# Side-chain changes in a minibinder against CutA

The starting design was an 85-residue minibinder that lay against the bacterial divalent-cation tolerance protein CutA, chiefly through its N-terminal loop and third helix.

Target sequence: MIDVVLCNCPENVSDSLARTLVEEGLVACVNVIPGVRSYYRWEGALHVDAEHTLLMKTAPARWDAVKARIEELHPYSTPEIVRLGADQVNESYLKWVLEMTDLK

Starting binder sequence: GNNSNSPHSARPVAELKAHIEGKFIKALKELAKDAKSKKVRKLSRESIADLERELKEAGDDQNKLAELYVKAAAITGSNQVLEAQ

Here is the predicted structure of the unmutated complex.
Amino acid sequence: MIDVVLCNCPENVSDSLARTLVEEGLVACVNVIPGVRSYYRWEGALHVDAEHTLLMKTAPARWDAVKARIEELHPYSTPEIVRLGADQVNESYLKWVLEMTDLK
Amino acid sequence: GNNSNSPHSARPVAELKAHIEGKFIKALKELAKDAKSKKVRKLSRESIADLERELKEAGDDQNKLAELYVKAAAITGSNQVLEAQ
């Protein structure tokens, strides 16, 4: 079982966030998805912002640590951090994700 | 900007600066003084010098401060992990 974690961020910080999370062993992999337009209402107005989406793969045991670290690293006060449990994953990829995120 | 607390906007400039200085640089100053590892003390001093220079150069530019925020948080964590090893 792996978790897929989604987080949006400013375009100019996505590389730093992705690199940090992988290097710290909190996630096995991050896909940085460019060209995201975020439509939302806030304080009575429609906003459209350019963002990047980070698509992260990690072990379920790492969720609390990943969430806490993103909250610390992220320049937003209220970062979007959404976890989705994968129903199935091929065995070799599962093994690799668990190995890359193994707790000491 | 002015969308503080929005899930799509960075903290205000004043808050970004306060965290960079009062949270991340402060933690690095503690490592530079008190880390048992000579390597960690040296890296922390170098990190402080770089971050202080970049903070001054960023001024009130929210985009530059957001980049520096992530860098400061990452470097602080990296040096803390090295000290714990």

The binder's loop ran across the target's strand residues Y40, W42 and E51 and alongside the target loop from H74 to T78. Helix 3 covered a largely nonpolar patch that included the target's V13, L17, L73 and P75, while helix 1 touched the target's E72. All structures and outcomes described here were computed from models of the interface, not measured.

Each candidate carried one change to the baseline, meaning the best design up to that point.

## 1. A73->D

In binder helix 3, A73 rested against the target's L73, and its backbone hydrogen-bonded to the target's R69. With A73->D, the candidate was predicted to bind much more weakly. No reliable bound arrangement emerged, probably because a carboxylate is costly to strip of water and bury beside a leucine.

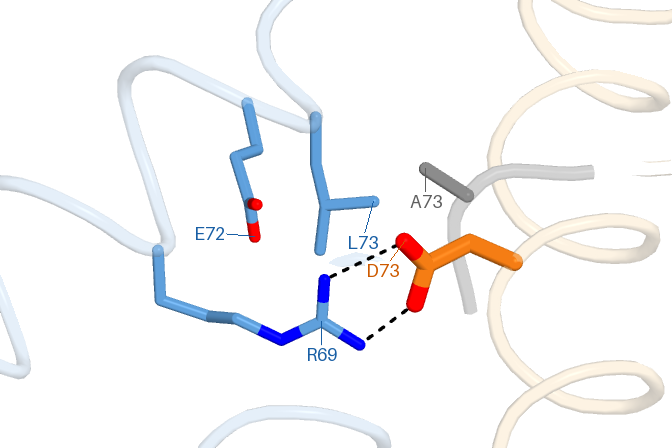
A73->D near target R69, E72 and L73, with the old side chain in gray, the new one in orange and target residues in blue. Dashes in these pictures mark polar contacts in a single prediction; some don't hold up in repeat predictions, and the text doesn't count them.

## 2. Y69->R

Y69->R replaced a helix 3 tyrosine that lay against the target's L73 and H74 and hydrogen-bonded to the backbone of its E72. Predicted binding became far weaker, and the complex could not be modelled with confidence. A flexible, charged chain was presumably a poor substitute for a flat ring on this surface.

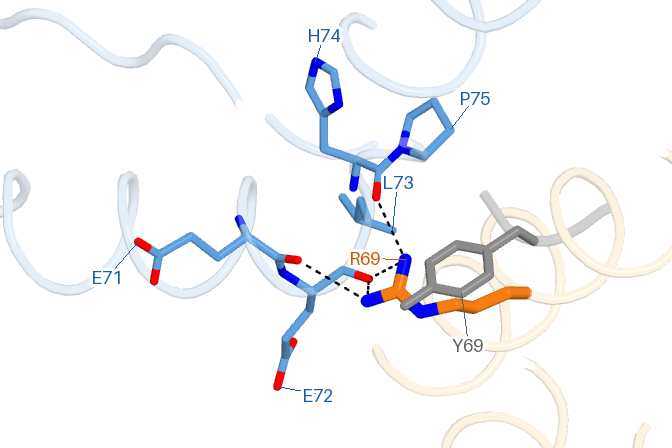
Y69->R beside the target stretch from E71 to P75.

## 3. A74->E

The binder's A74, also in helix 3, touched T20 on a target helix. The A74->E candidate was expected to bind much more weakly, and its placement was uncertain. A space suited to a methyl group may have offered neither room nor enough water for glutamate.

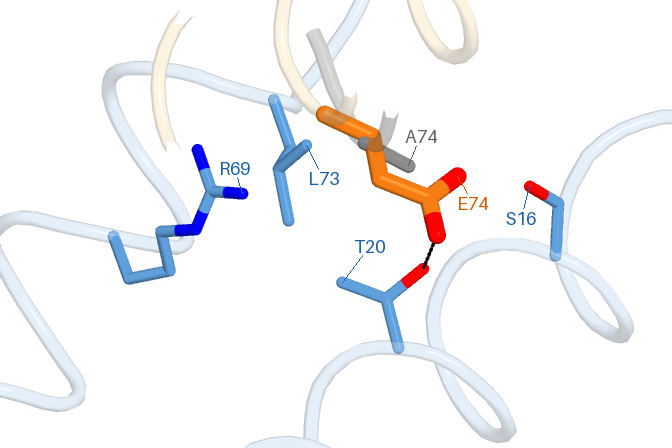
A74->E with target S16, T20, R69 and L73.

## 4. R11->S

R11, in the binder's loop, hydrogen-bonded to the backbone of target H74, paired backbone to backbone with P75, and leaned on Y76 and S77. Shortening it through R11->S gave far weaker predicted binding, with no dependable model of the complex. Serine was probably too short to cover this target loop.

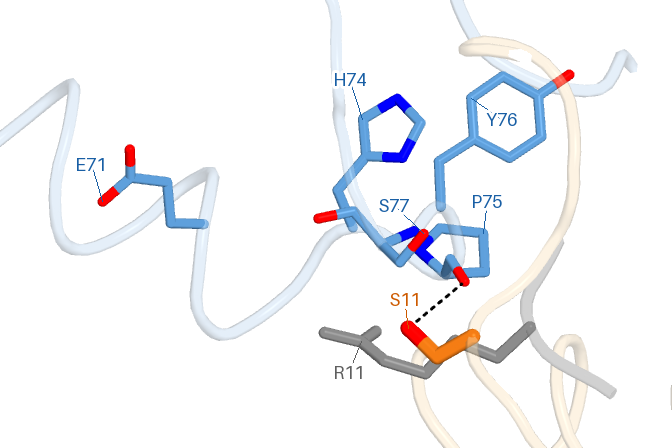
R11->S alongside target H74, P75, Y76 and S77.

## 5. K23->Y

K23->Y altered a helix 1 lysine that only grazed the target's E72. This candidate was predicted to bind more weakly, and it had no well-defined position on CutA. So slight a contact explained little, although losing a positive charge near the glutamate may have mattered.

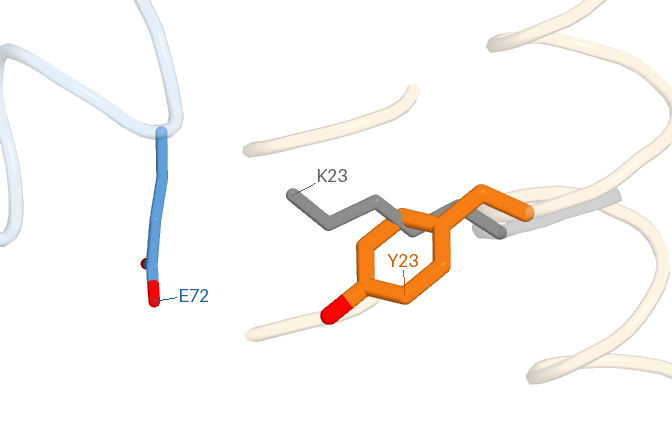
K23->Y next to target E72.

## 6. R11->M

With the starting design still the baseline, R11->M replaced the loop arginine that lay along target residues H74 to S77. The candidate was predicted to bind much more tightly and became the new baseline.

M11 kept the backbone hydrogen bond to target P75 and nestled against P75, Y76 and S77. The bond to target H74 disappeared, as did the contacts between binder E67 and target N12. Taken with the serine result, this suggested that the site rewarded a long nonpolar chain and had no need of a charge.

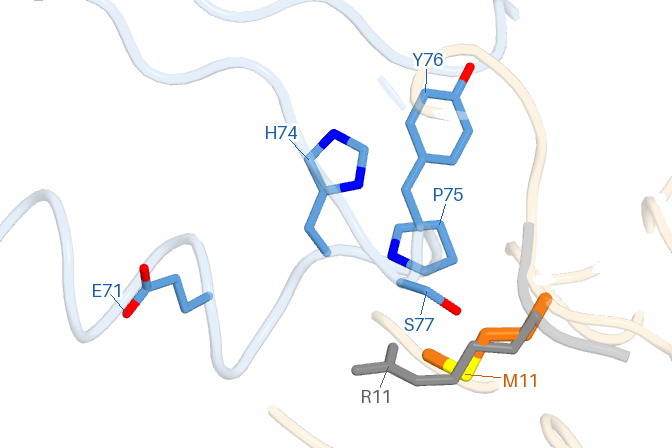
R11->M with the target loop from H74 to S77.

## 7. H8->A

In the new baseline, the binder's loop residue H8 touched target S38, Y40 and E51, hydrogen-bonding to E51 and, through its own backbone, to target Y76. H8->A sharply weakened predicted binding and left the binder's position unresolved. A methyl group likely replaced neither the ring's packing nor its bond to the glutamate.

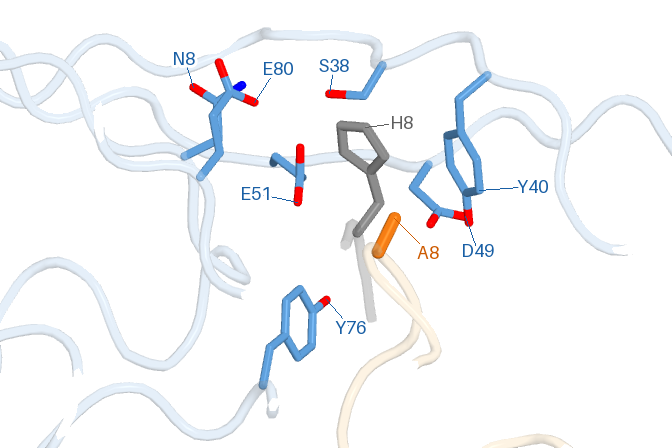
H8->A among target residues including S38, Y40, E51 and Y76.

## 8. A73->L

A73->L enlarged the helix 3 alanine that sat against the target's R69 and L73. Much weaker binding was predicted, and no trustworthy complex resulted. Since both charged aspartate and nonpolar leucine fared badly here, lack of space was the simplest shared explanation.

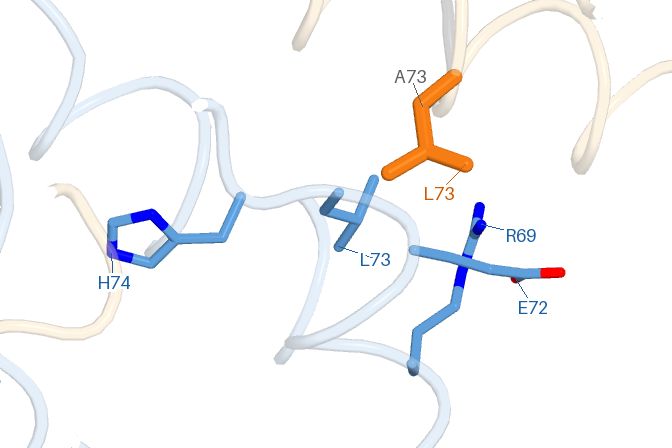
A73->L laid onto the earlier design's pose, near target R69, E72, L73 and H74.

## 9. S6->W

The binder's loop residue S6 hydrogen-bonded to target Y40 and touched W42. After S6->W, the design was predicted to bind more weakly. Tryptophan lay against the target's Y40, W42 and H47, but the hydrogen bond to Y40 was gone, along with the one from binder H8 to target Y76. The rigid, bulky ring may have fitted the loop awkwardly despite its wider contact.

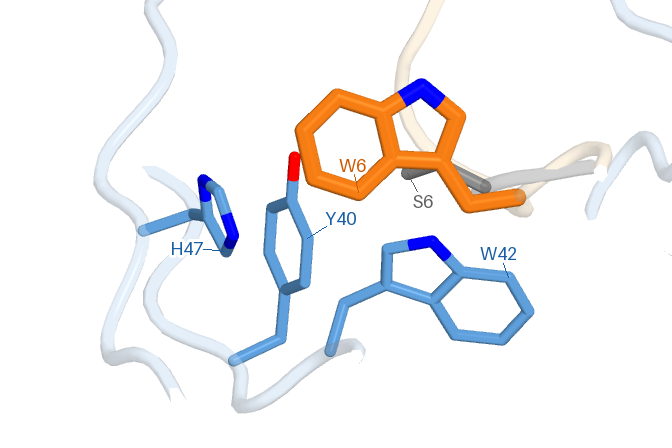
S6->W beside target Y40, W42 and H47.

## 10. S6->R

S6->R exchanged the same serine, next to target Y40 and W42, for arginine. Tighter binding was predicted, and the change joined M11 in the baseline.

R6 hydrogen-bonded to the target's Y40 and H47, rested on W42 and H47, and formed a salt bridge with D49. Binder N5 gained a backbone hydrogen bond to target T78, and binder P7 met target Y40. The bond from binder H8 to target Y76 was lost here too, so that loss alone hardly explained the tryptophan result. A flexible, positive chain apparently suited aromatic residues bordered by an acid.

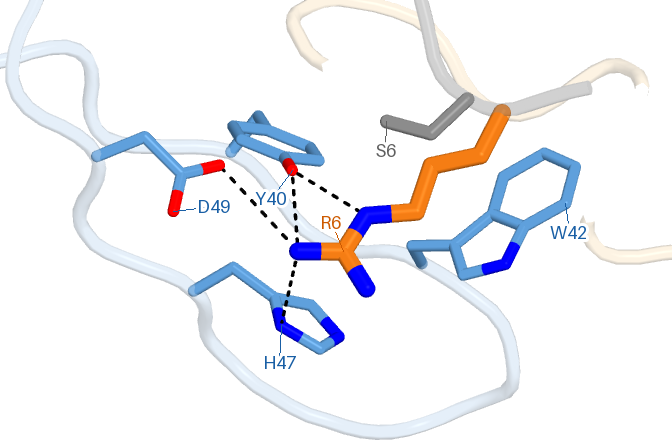
S6->R with target Y40, W42, H47 and D49.

## 11. H8->I

H8->I put a branched hydrocarbon in place of the loop histidine, which still touched target S38 and Y40 and hydrogen-bonded to E51. The candidate was computed to bind far more weakly and could not be placed reliably. Neither alanine nor isoleucine had served, suggesting that this partly polar site needed histidine's flat shape, its hydrogen bonding, or both.

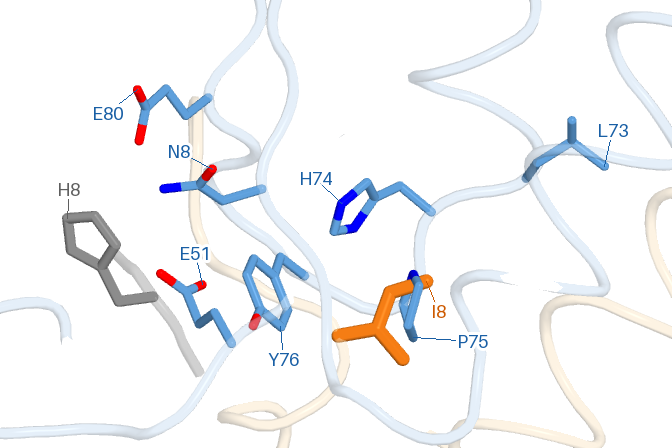
H8->I superimposed on the earlier design's pose, with target residues including N8, E51, Y76 and E80.

## 12. L16->M

From helix 1, the binder's L16 reached the target's P75. L16->M left predicted binding about the same and was not retained. Methionine only brushed the proline, and binder M11 lost contact with target Y76 and S77. Those particular contacts evidently could loosen at little cost.

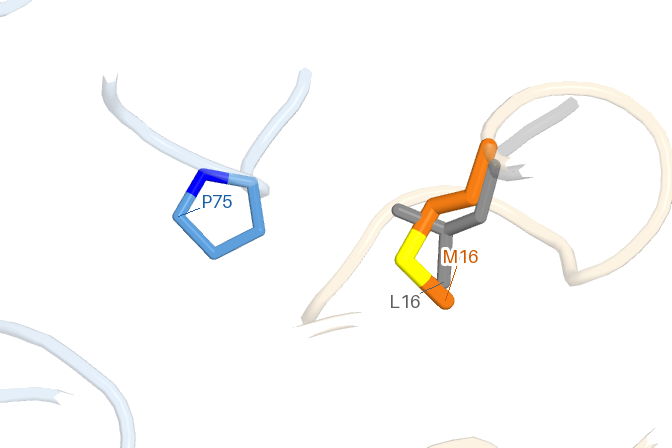
L16->M near target P75.

## 13. A10->L

In the baseline, the binder's loop residue A10 touched target Y76. The A10->L candidate was predicted to bind more tightly and was carried forward with R6 and M11.

Leucine spanned the target's P10, P75 and Y76, probably burying nonpolar surface that alanine could not reach. Binder E67 also regained its hydrogen bond and packing with target N12, while binder P7 and M11 drew away from target Y40 and S77, respectively.

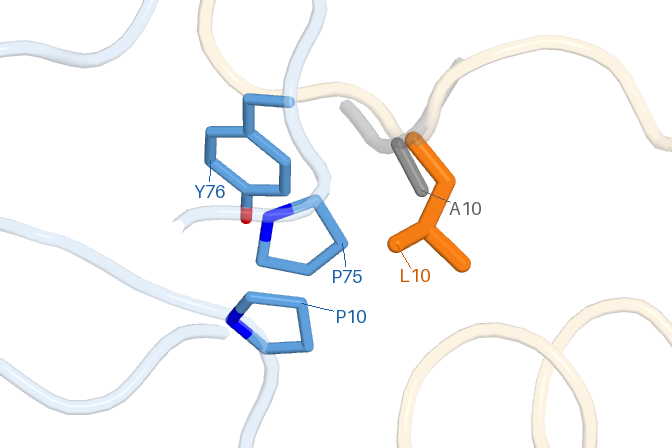
A10->L among target P10, P75 and Y76.

## 14. Y69->H

The helix 3 residue Y69 now lay against the target's L73, H74 and P75. Y69->H made little difference to predicted binding, so tyrosine stayed. Histidine still touched L73 and P75 and hydrogen-bonded to the L73 backbone. Set beside the arginine result, this implied that a ring mattered more than tyrosine itself.

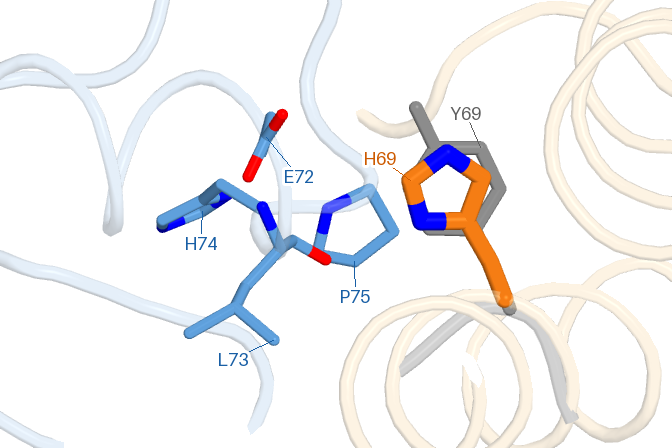
Y69->H alongside target E72, L73, H74 and P75.

## 15. N63->Q

N63->Q lengthened a helix 3 residue whose backbone hydrogen-bonded to the target's N12. The candidate was expected to bind about as tightly as the baseline, which stood unchanged. Q63 made the same bond, consistent with a main-chain contact being largely indifferent to side-chain length.

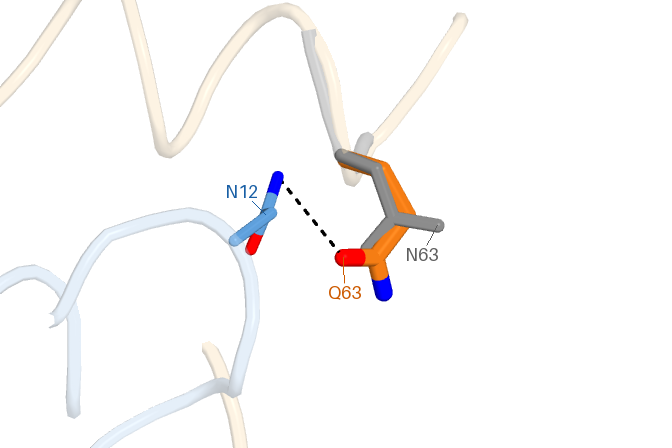
N63->Q next to target N12.

## 16. E15->R

The binder's E15, in helix 1, made only glancing contact with target S77. Reversing its charge with E15->R left computed binding essentially level, and the change was set aside. R15 hydrogen-bonded to S77 and the backbone of binder P7 bonded to target Y40, but binder R6 lost its salt bridge to target D49. The shifts may have cancelled, or each may have counted for little.

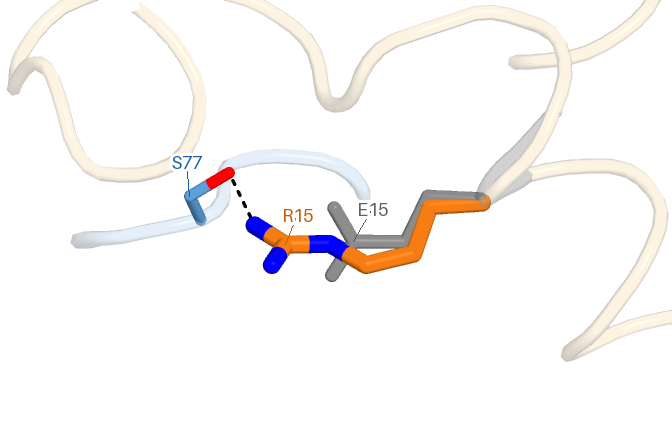
E15->R beside target S77.

## 17. G77->W

G77->W added a large ring to helix 3, where glycine had scarcely reached the target's R69. This design was predicted to bind more weakly, even though tryptophan contacted the target's E24 and R69. Shielding those charged residues from water may have cost more than the packing returned.

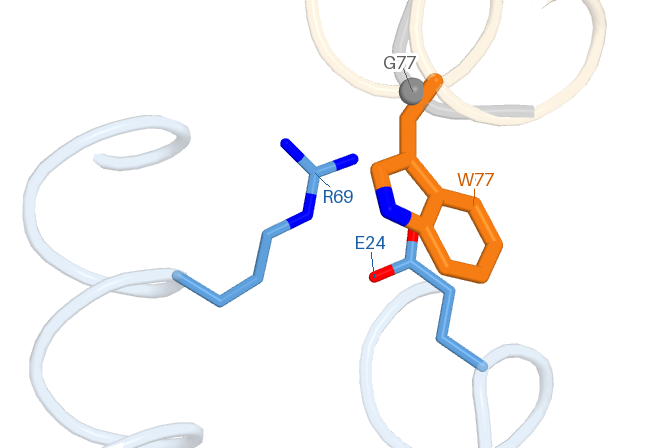
A view of G77->W with target E24 and R69.

## 18. A66->V

A66, in binder helix 3, sat against target P75. Predicted binding weakened with A66->V. Valine touched the target's V13 as well as P75, but binder L16 lost its contact with that proline. The branched side chain may have crowded the site, and valine also generally favors helices less than alanine does.

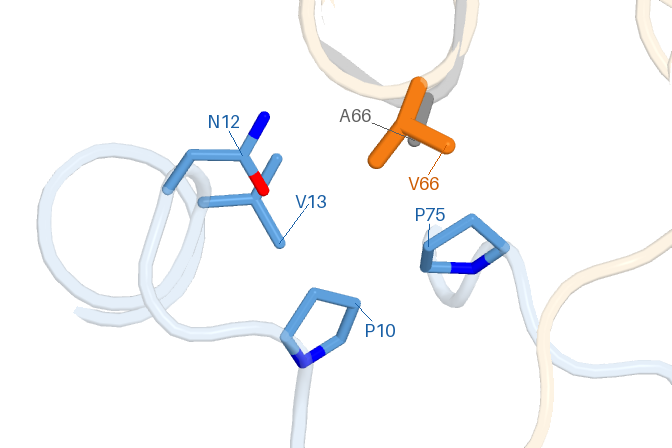
A66->V amid target P10, N12, V13 and P75.

## 19. R6->K

R6->K replaced the loop arginine that lay on target Y40, W42 and H47, hydrogen-bonded to Y40 and H47, and paired with D49. The candidate was predicted to bind about equally well, and the baseline kept arginine.

Lysine retained only the packing on Y40 and W42, and binder H8 lost contact with target S38. Arginine's hydrogen bonds and salt bridge therefore seemed dispensable. The length, flexibility and positive charge common to both residues better explained the results at this position.

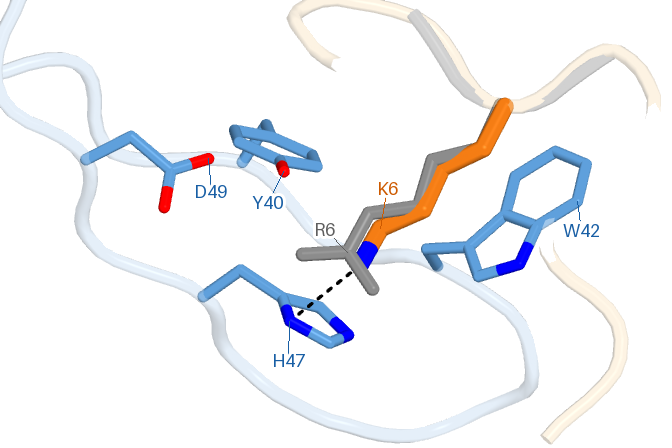
R6->K near target Y40, W42, H47 and D49.

## What CutA wants from a binder

The best design combined R11->M, S6->R and A10->L. It was predicted to bind much more tightly than the starting design, and its interface was modelled with confidence.

Final binder sequence: GNNSNRPHSLMPVAELKAHIEGKFIKALKELAKDAKSKKVRKLSRESIADLERELKEAGDDQNKLAELYVKAAAITGSNQVLEAQ

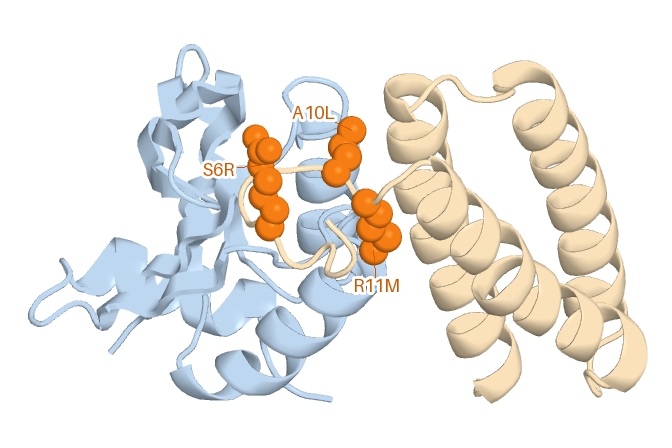
The whole final complex, with the target in pale blue, the binder in pale orange and side chains that differ from the start as orange spheres.

In the binder's loop, the predictions favored a long, flexible, positive side chain at position 6, against target Y40 and W42, and histidine at position 8, facing target E51. They preferred sizeable nonpolar residues, leucine at 10 and methionine at 11, around target P75 and Y76, with methionine giving the largest gain.

In helix 3, they favored a ring at position 69, either tyrosine or histidine, and small residues at 66, 73, 74 and 77. Binder V70 covered target V13, S16, L17 and P75 but was never varied.

The predictions argued against adding charge at binder positions 69, 73 or 74, shortening 11 to serine, making 8 aliphatic, or placing large aromatics at 6, 23 or 77. Added bulk helped at selected loop positions, whereas helix 3 appeared to need its small side chains to lie close to CutA.